# Tuning an antibody Fv against a Pseudomonas DUF2513 protein

The target is a DUF2513 domain-containing protein from Pseudomonas, or possibly one domain of it. The site is a mostly helical surface together with its adjoining loops.

Target sequence: MVRDKNFAKSILQFVEMHDQSRGVNTDMAKLALINYPAMGDSFNYHLDLLVGGGYLRREFTADHAQSFLLLTWTGHDLLETL

Starting Fv: VH: QVQLQQSDAELVKPGASVKISCKASGYTLDYAADHWAKQKPEQGLEWIGYIELLDGEAKYNEKFKGKATLTADKSSSTAYMQLNSLTSEDSAVYFCKRNVLFHWGQGTTLTVSS VL: DIQMTQSPASLSVSVGETVTITCRASENVGHYAAWYQQKQGKSPQLLVYATSIRLDGVPSRFSGSGSGTQYSLKINSLQSEDFGSYYCQHLDNDPPTFGGGTRLEIK

Predicted structure:
Amino acid sequence: MVRDKNFAKSILQFVEMHDQSRGVNTDMAKLALINYPAMGDSFNYHLDLLVGGGYLRREFTADHAQSFLLLTWTGHDLLETL
Amino acid sequence: QVQLQQSDAELVKPGASVKISCKASGYTLDYAADHWAKQKPEQGLEWIGYIELLDGEAKYNEKFKGKATLTADKSSSTAYMQLNSLTSEDSAVYFCKRNVLFHWGQGTTLTVSS
Amino acid sequence: DIQMTQSPASLSVSVGETVTITCRASENVGHYAAWYQQKQGKSPQLLVYATSIRLDGVPSRFSGSGSGTQYSLKINSLQSEDFGSYYCQHLDNDPPTFGGGTRLEIK
């Protein structure tokens, strides 16, 4: 897997654009940003990089069936430079 | 606040071509794909294809290859669909939808009449 | 191509009734099903994605579910604003095809 800065930017933009009180549902973001189910691996890869880098925070529901994405302060800063 | 604005309704003669536009306003997205669908009166929705705005790569439903040509202008966040060799079977409402938005464009009505 | 066979094609019901609209996919599409509402003369509006996740702002009387190749949209206690057409769509593979639609009319 190779990092695609444009795809990473699109994930950050999507989260900023659709942010709700709980953040953005992860499955919603994935389905909106991939054109094929096979792109799901690329989405997961970039999401892991963004969460691991502290640009997004991922919060799971109590039953771990769903998660939500929140844009962090540093995530906002990164988006402004991209 | 983000809006998809499609070009106005068209009335054209058989054999002509038409180019329908779909412009996003309110923000700029570097990565987005624009999807198109056809709906004949009192009928269902039919997917035509999509185009990625970043690189101009398009994919088509086999039924519409040769009928539709998708292009994009990333700098204006505008996608275009050209329909060629028009017949009455092409009379329909055509909708655009960006993959990153949950609402669709307002639709463009095409009437092909002799 | 994956076909979405939607039923019923039309339904005449009264306000306050509960309805279920179904789509059968010709192949397993997993969680990659969506449901749209379309009012006459308007563009489609997304109600449910990922089979069961309601879009924010969609009333809780709408619910989606799926098992195997069968997907359903349930509308509890219909309101007058719920009449119109409904479509399912799969997003699992290309082309992302639609069901034939269900026209929901007031009795």

Numbering runs sequentially along each chain, with binder residues marked VH or VL. All structures and changes in binding are computed, and none has been measured.

At the start, CDR-H1 lies along the target's N-terminal helix, where VH D30 forms a salt bridge with K9. VH F102 and VL Y49 meet the target helix carrying M28, L31 and A32, while CDR-H2 and CDR-L3 reach the following stretch, N35 to P37. Each trial mutates the parent sequence, meaning the best design so far.

## Trial 1: VH V100L and VL I53N

VH V100, in CDR-H3, makes a backbone hydrogen bond to target H18, and VL I53, in CDR-L2, grazes target N25, D27 and Q66. With both mutated, predicted affinity rises, and the pair enters the parent sequence.

VH L100 now packs against target L31, I34, Y36 and P37, and its backbone hydrogen-bonds to that of L31. VH Y31 gains a hydrogen bond to target D4, while the VH D30 salt bridge is lost. VL N53 stays peripheral. The longer leucine reaching a hydrophobic patch is the likelier explanation, though neither mutation is tested alone.

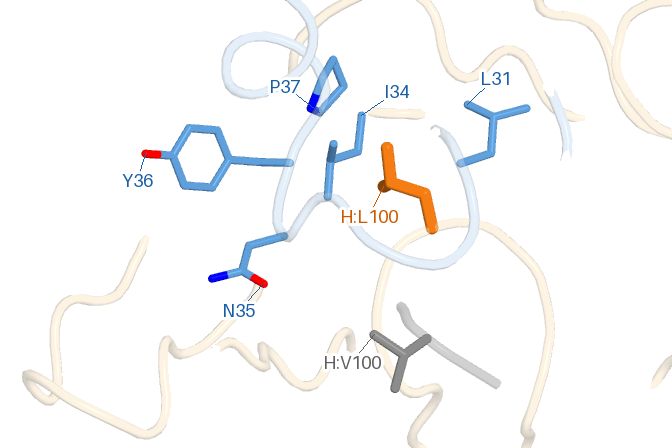
VH V100L, with the old binder laid onto the new pose, the old side chain gray, the new one orange, and target L31, I34, N35, Y36 and P37 blue. In every panel, a dashed line is a polar contact in that particular model; the text follows the consensus of the predictions, so the two can differ.

## Trial 2: VL N93K

VL N93, in CDR-L3, only brushes target P37. Lysine here raises predicted affinity and is carried forward. It sits just as loosely against P37, and VH L29 loses its packing on target S10, so the contacts do not explain the gain.

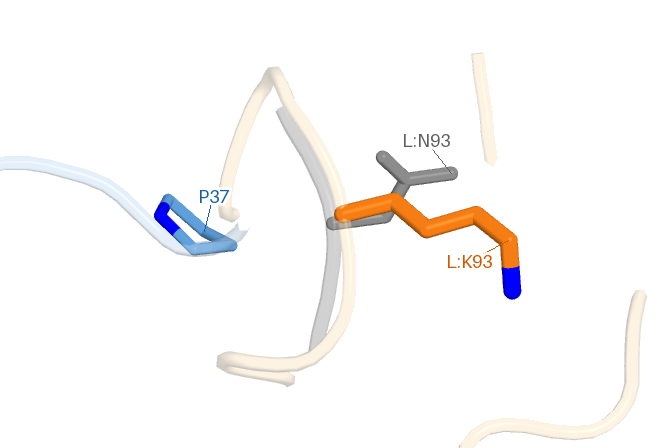
VL N93K beside target P37.

## Trial 3: VL Y32E and VL D92S

VL Y32, in CDR-L1, hydrogen-bonds to target K30 and lies against K30 and L31. VL D92, in CDR-L3, skims target P37. Predicted affinity falls, so the parent sequence stands.

VL E32 forms a salt bridge with K30 but gives up the ring's packing, and VH F102 comes off target M28. VL S92 remains marginal. An exposed charge pair may be poor compensation for aromatic packing, but either mutation could be responsible.

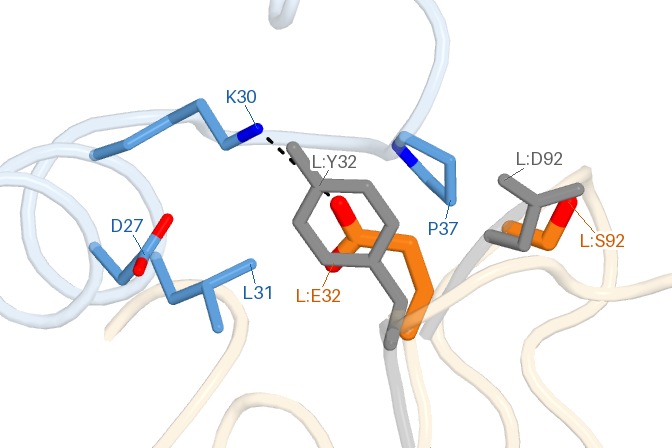
VL Y32E and VL D92S with target D27, K30, L31 and P37.

## Trial 4: VH A32F and VH Y50D

The backbone of VH A32, in CDR-H1, hydrogen-bonds to target N35, and VH Y50, in CDR-H2, rests on target Y36. The pair lowers predicted affinity and is dropped.

Both interactions dwindle to glancing contact. Phenylalanine may be too bulky to let the backbone approach N35, and aspartate has no ring to offer Y36, but their shares cannot be separated.

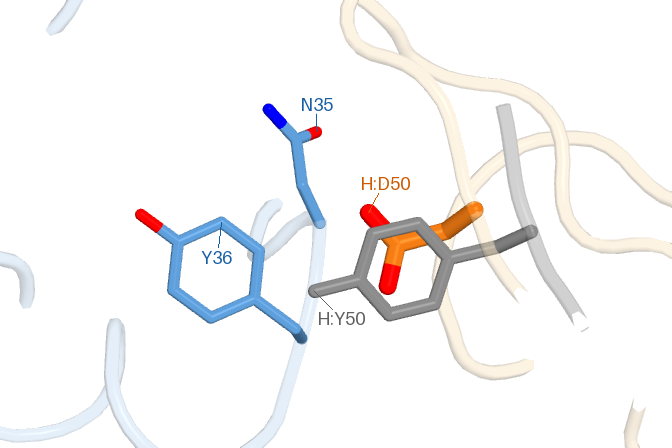
VH Y50D with target N35 and Y36.

## Trial 5: VL L91Y and VL D94L

In CDR-L3, VL L91 packs against target L31, while VL D94 hardly reaches target Y36 and P37. Predicted affinity falls sharply, and neither mutation is kept.

VL Y91 contacts L31 and P37, and VL L94 contacts Y36, but the pose shifts. The hydrogen bonds from VH A32 and VH H35 to target N35 disappear. The new light-chain packing seems to come at the expense of the heavy chain's fit.

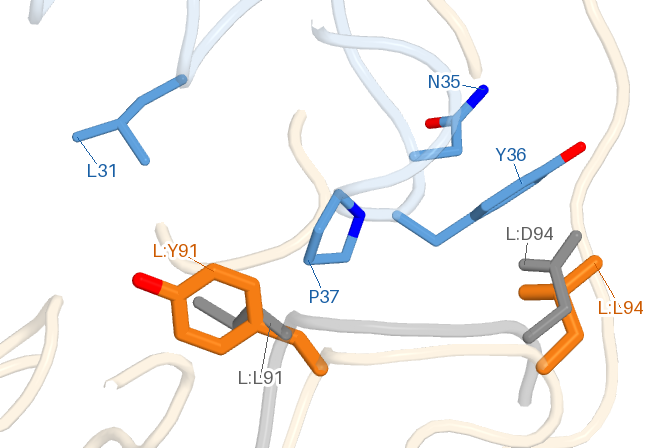
VL L91Y and VL D94L with target L31, N35, Y36 and P37, the old binder superposed on the new pose.

## Trial 6: VH D30T and VH L101G

VH D30 has no stable target contact in the parent sequence, whereas VH L101, in CDR-H3, covers target M28, L31 and A32. Predicted affinity is essentially unchanged, and the parent sequence is retained.

VH T30 meets target N6. VH G101 trades side-chain packing for a backbone hydrogen bond with L31, and VH L100 adds one with target I34. These gains may offset the missing leucine.

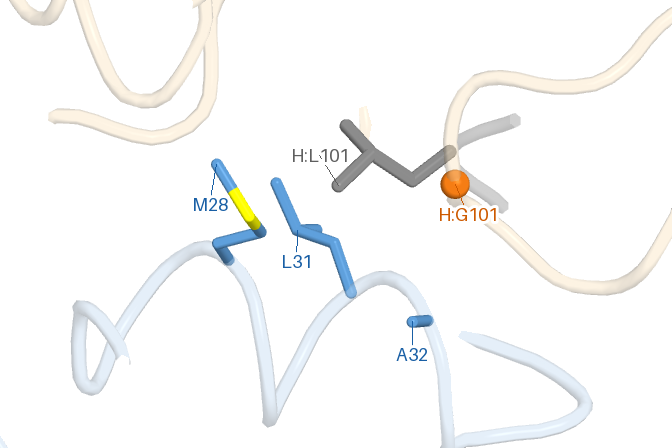
VH L101G with target M28, L31 and A32.

## Trial 7: VL L91Y

VL L91, which sits against target L31, now becomes tyrosine on its own. Predicted affinity falls steeply, so leucine stays.

The tyrosine still touches L31, but the backbone hydrogen bonds from VH A32 to target N35 and from VH L100 to target L31 are lost, despite new contacts elsewhere. The larger ring probably disturbs how the target seats against VH, which could also account for trial 5.

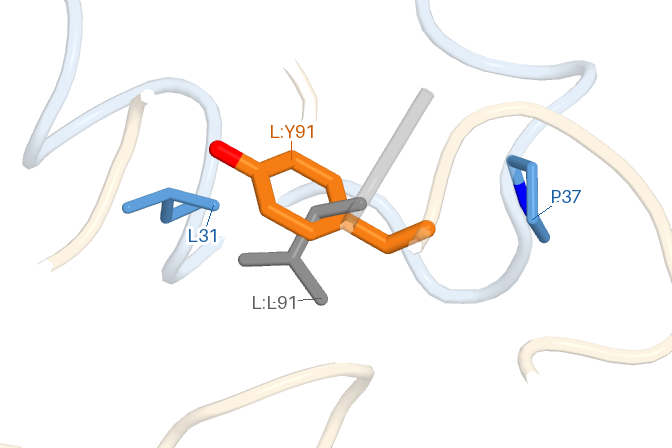
VL L91Y with target L31 and P37.

## Trial 8: VL D92S

VL D92 makes only slight contact with target P37. With serine in its place, predicted affinity falls, and the mutation is discarded.

Nothing obvious changes locally, yet the same backbone bonds from VH A32 and VH L100 go missing. The aspartate may help indirectly, perhaps by shaping CDR-L3. This also means the loss in trial 3 cannot be pinned on VL Y32E.

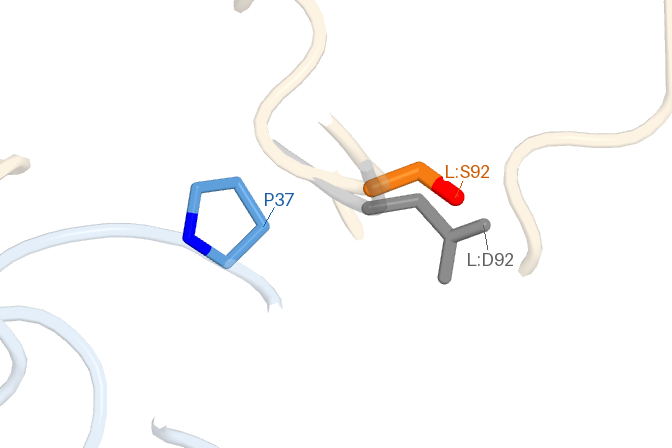
VL D92S beside target P37.

## Trial 9: VH L101G and VL D92S

VH L101 lies over target M28, L31 and A32, and VL D92 is at the fringe of target P37. Replacing both brings a large fall in predicted affinity, leaving the parent sequence as it is.

The glycine again bonds to the L31 backbone, and the serine stays peripheral. The loss exceeds that of VL D92S alone, suggesting that the leucine's packing matters in this background.

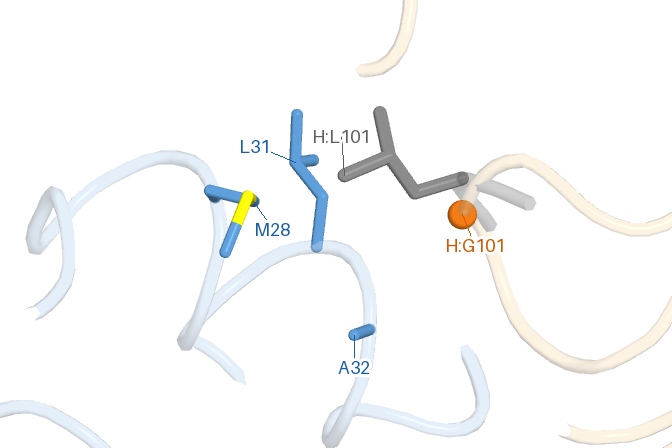
VH L101G facing target M28, L31 and A32.

## Trial 10: VH L101G and VL L91Y

Both leucines contact target L31, with VH L101 also reaching target M28 and A32. Predicted affinity falls far below that of the parent sequence, which is kept.

VH G101 makes its backbone bond and VL Y91 touches L31. However, VH L100 loses both its packing and its hydrogen bond with L31, and VH A32 lets go of target N35. Removing bulk from CDR-H3 apparently does not make room for the tyrosine.

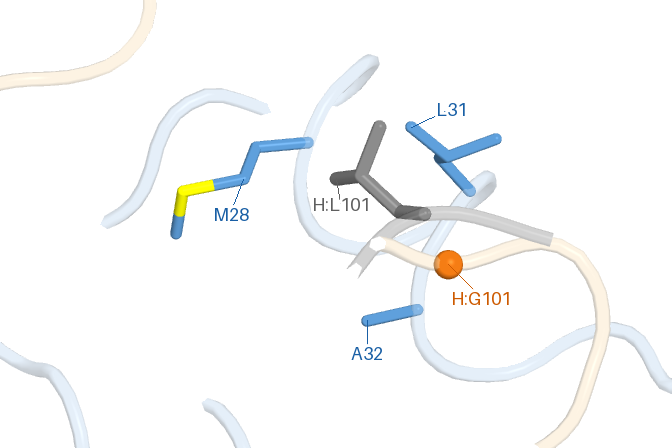
VH L101G alongside target M28, L31 and A32.

## Trial 11: VL D94L

VL D94 lightly brushes target Y36 and P37. Predicted affinity holds about level with leucine, which is not adopted. It packs against P37, but this rim contact seems to be worth little. That further implicates VL L91Y in trial 5.

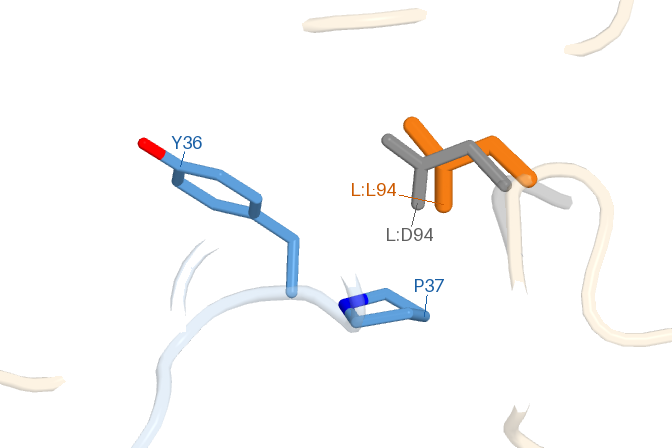
VL D94L with target Y36 and P37.

## Trial 12: VH L100I

VH L100 spans target L31, I34, Y36 and P37 and bonds to the L31 backbone. Predicted affinity falls with its isomer, so leucine remains.

Isoleucine keeps only the I34 packing, and VH A32 loses its bond to target N35. Like the original valine, isoleucine branches at the beta carbon. The patch therefore seems to select for leucine's shape as well as its hydrophobicity.

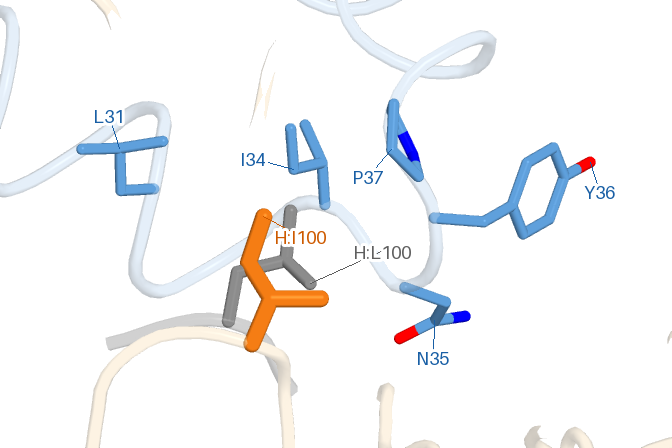
VH L100I with target L31, I34, N35, Y36 and P37.

## Trial 13: VH H35S

VH H35, in CDR-H1, hydrogen-bonds to the backbone of target N35. Serine causes a sharp fall in predicted affinity and is rejected.

It makes no lasting target contact, presumably being too short. Hydrogen bonds from VH Y31, VH A32 and VH N99 also vanish, although the VH D30 salt bridge with target K9 returns. The histidine probably holds the target loop in register for its neighbors.

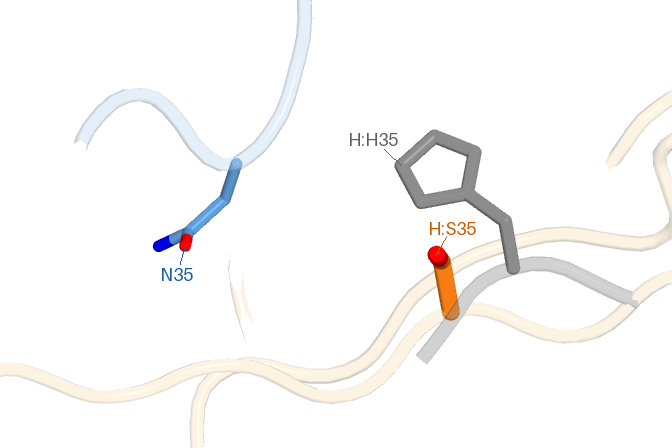
VH H35S beside target N35.

## Trial 14: VH D30T and VH A32N

VH D30 lacks a consistent target partner, and VH A32 bonds through its backbone to target N35. Together the mutations lower predicted affinity, and neither is retained.

VH T30 packs against target N6 and hydrogen-bonds to target S10 and Q13. VH N32 merely grazes N35, and VH L100 detaches from target L31. Gains on the N-terminal helix seem not to repay these losses. As in trial 4, a larger residue at VH 32 is a suspect, though it is not isolated.

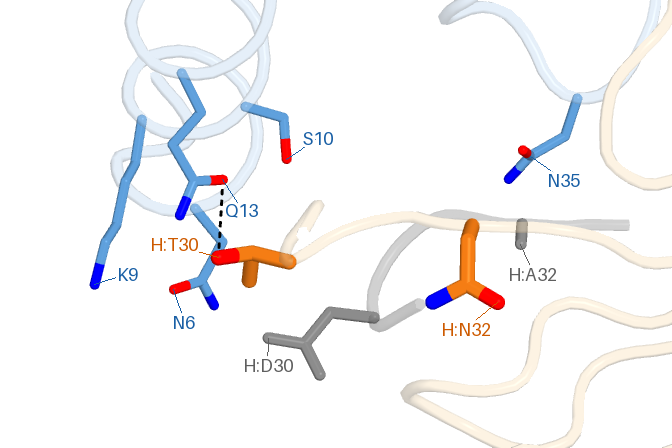
VH D30T and VH A32N with target N6, K9, S10, Q13 and N35.

## Trial 15: VH D30T and VL L91Y

VH D30 has no firm hold on the target, while VL L91 rests on target L31. Predicted affinity falls heavily, and the parent sequence stands.

VH T30 reaches target N6 and Q13, and VL Y91 still meets L31, but the VH A32 and VH L100 backbone bonds break as in trial 7. The tyrosine's penalty appears to dominate.

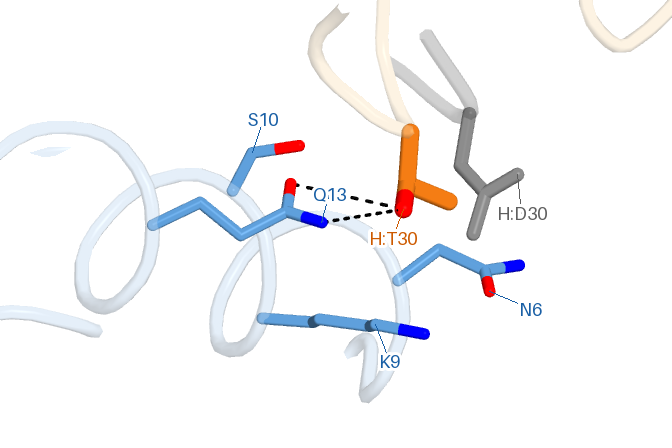
VH D30T with target N6, K9, S10 and Q13, the old binder overlaid on the new pose.

## The best design and what the target wants

The best design comes from trial 2 and carries VH V100L, VL I53N and VL N93K. Its predicted affinity is far above that of the starting Fv, and its interface is modelled with moderate confidence.

Final Fv: VH: QVQLQQSDAELVKPGASVKISCKASGYTLDYAADHWAKQKPEQGLEWIGYIELLDGEAKYNEKFKGKATLTADKSSSTAYMQLNSLTSEDSAVYFCKRNLLFHWGQGTTLTVSS VL: DIQMTQSPASLSVSVGETVTITCRASENVGHYAAWYQQKQGKSPQLLVYATSNRLDGVPSRFSGSGSGTQYSLKINSLQSEDFGSYYCQHLDKDPPTFGGGTRLEIK

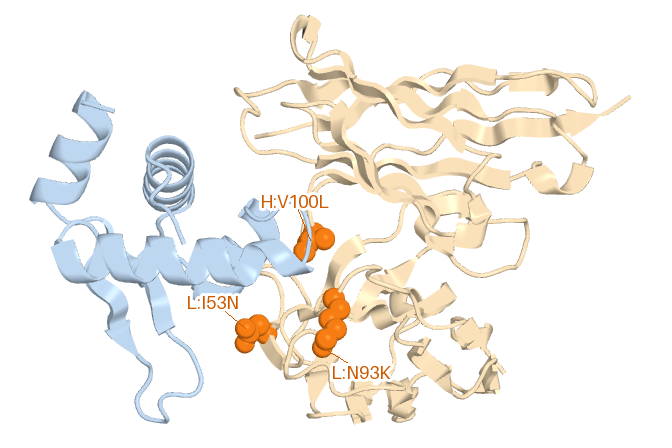
The final complex, with the target pale blue, the binder pale orange and the side chains that differ from the start as orange spheres.

The predictions favor a binder centered on target L31 through P37. Leucine suits VH 100 better than a beta-branched side chain, histidine at VH 35 reaches the backbone of target N35, and leucine at VL 91 fits against target L31. A small residue at VH 32, a hydrophobic one at VH 101 and aromatic rings at VH 50 and VL 32 also look useful, although that evidence comes from paired mutations. At the rim, the predictions favor aspartate at VL 92 and lysine at VL 93 for unclear reasons, while VL 94 accepts aspartate or leucine.

They argue most strongly against tyrosine at VL 91 and serine at VH 35. More broadly, they disfavor adding peripheral contacts at the cost of the hydrogen bonds that hold VH against target L31 and N35.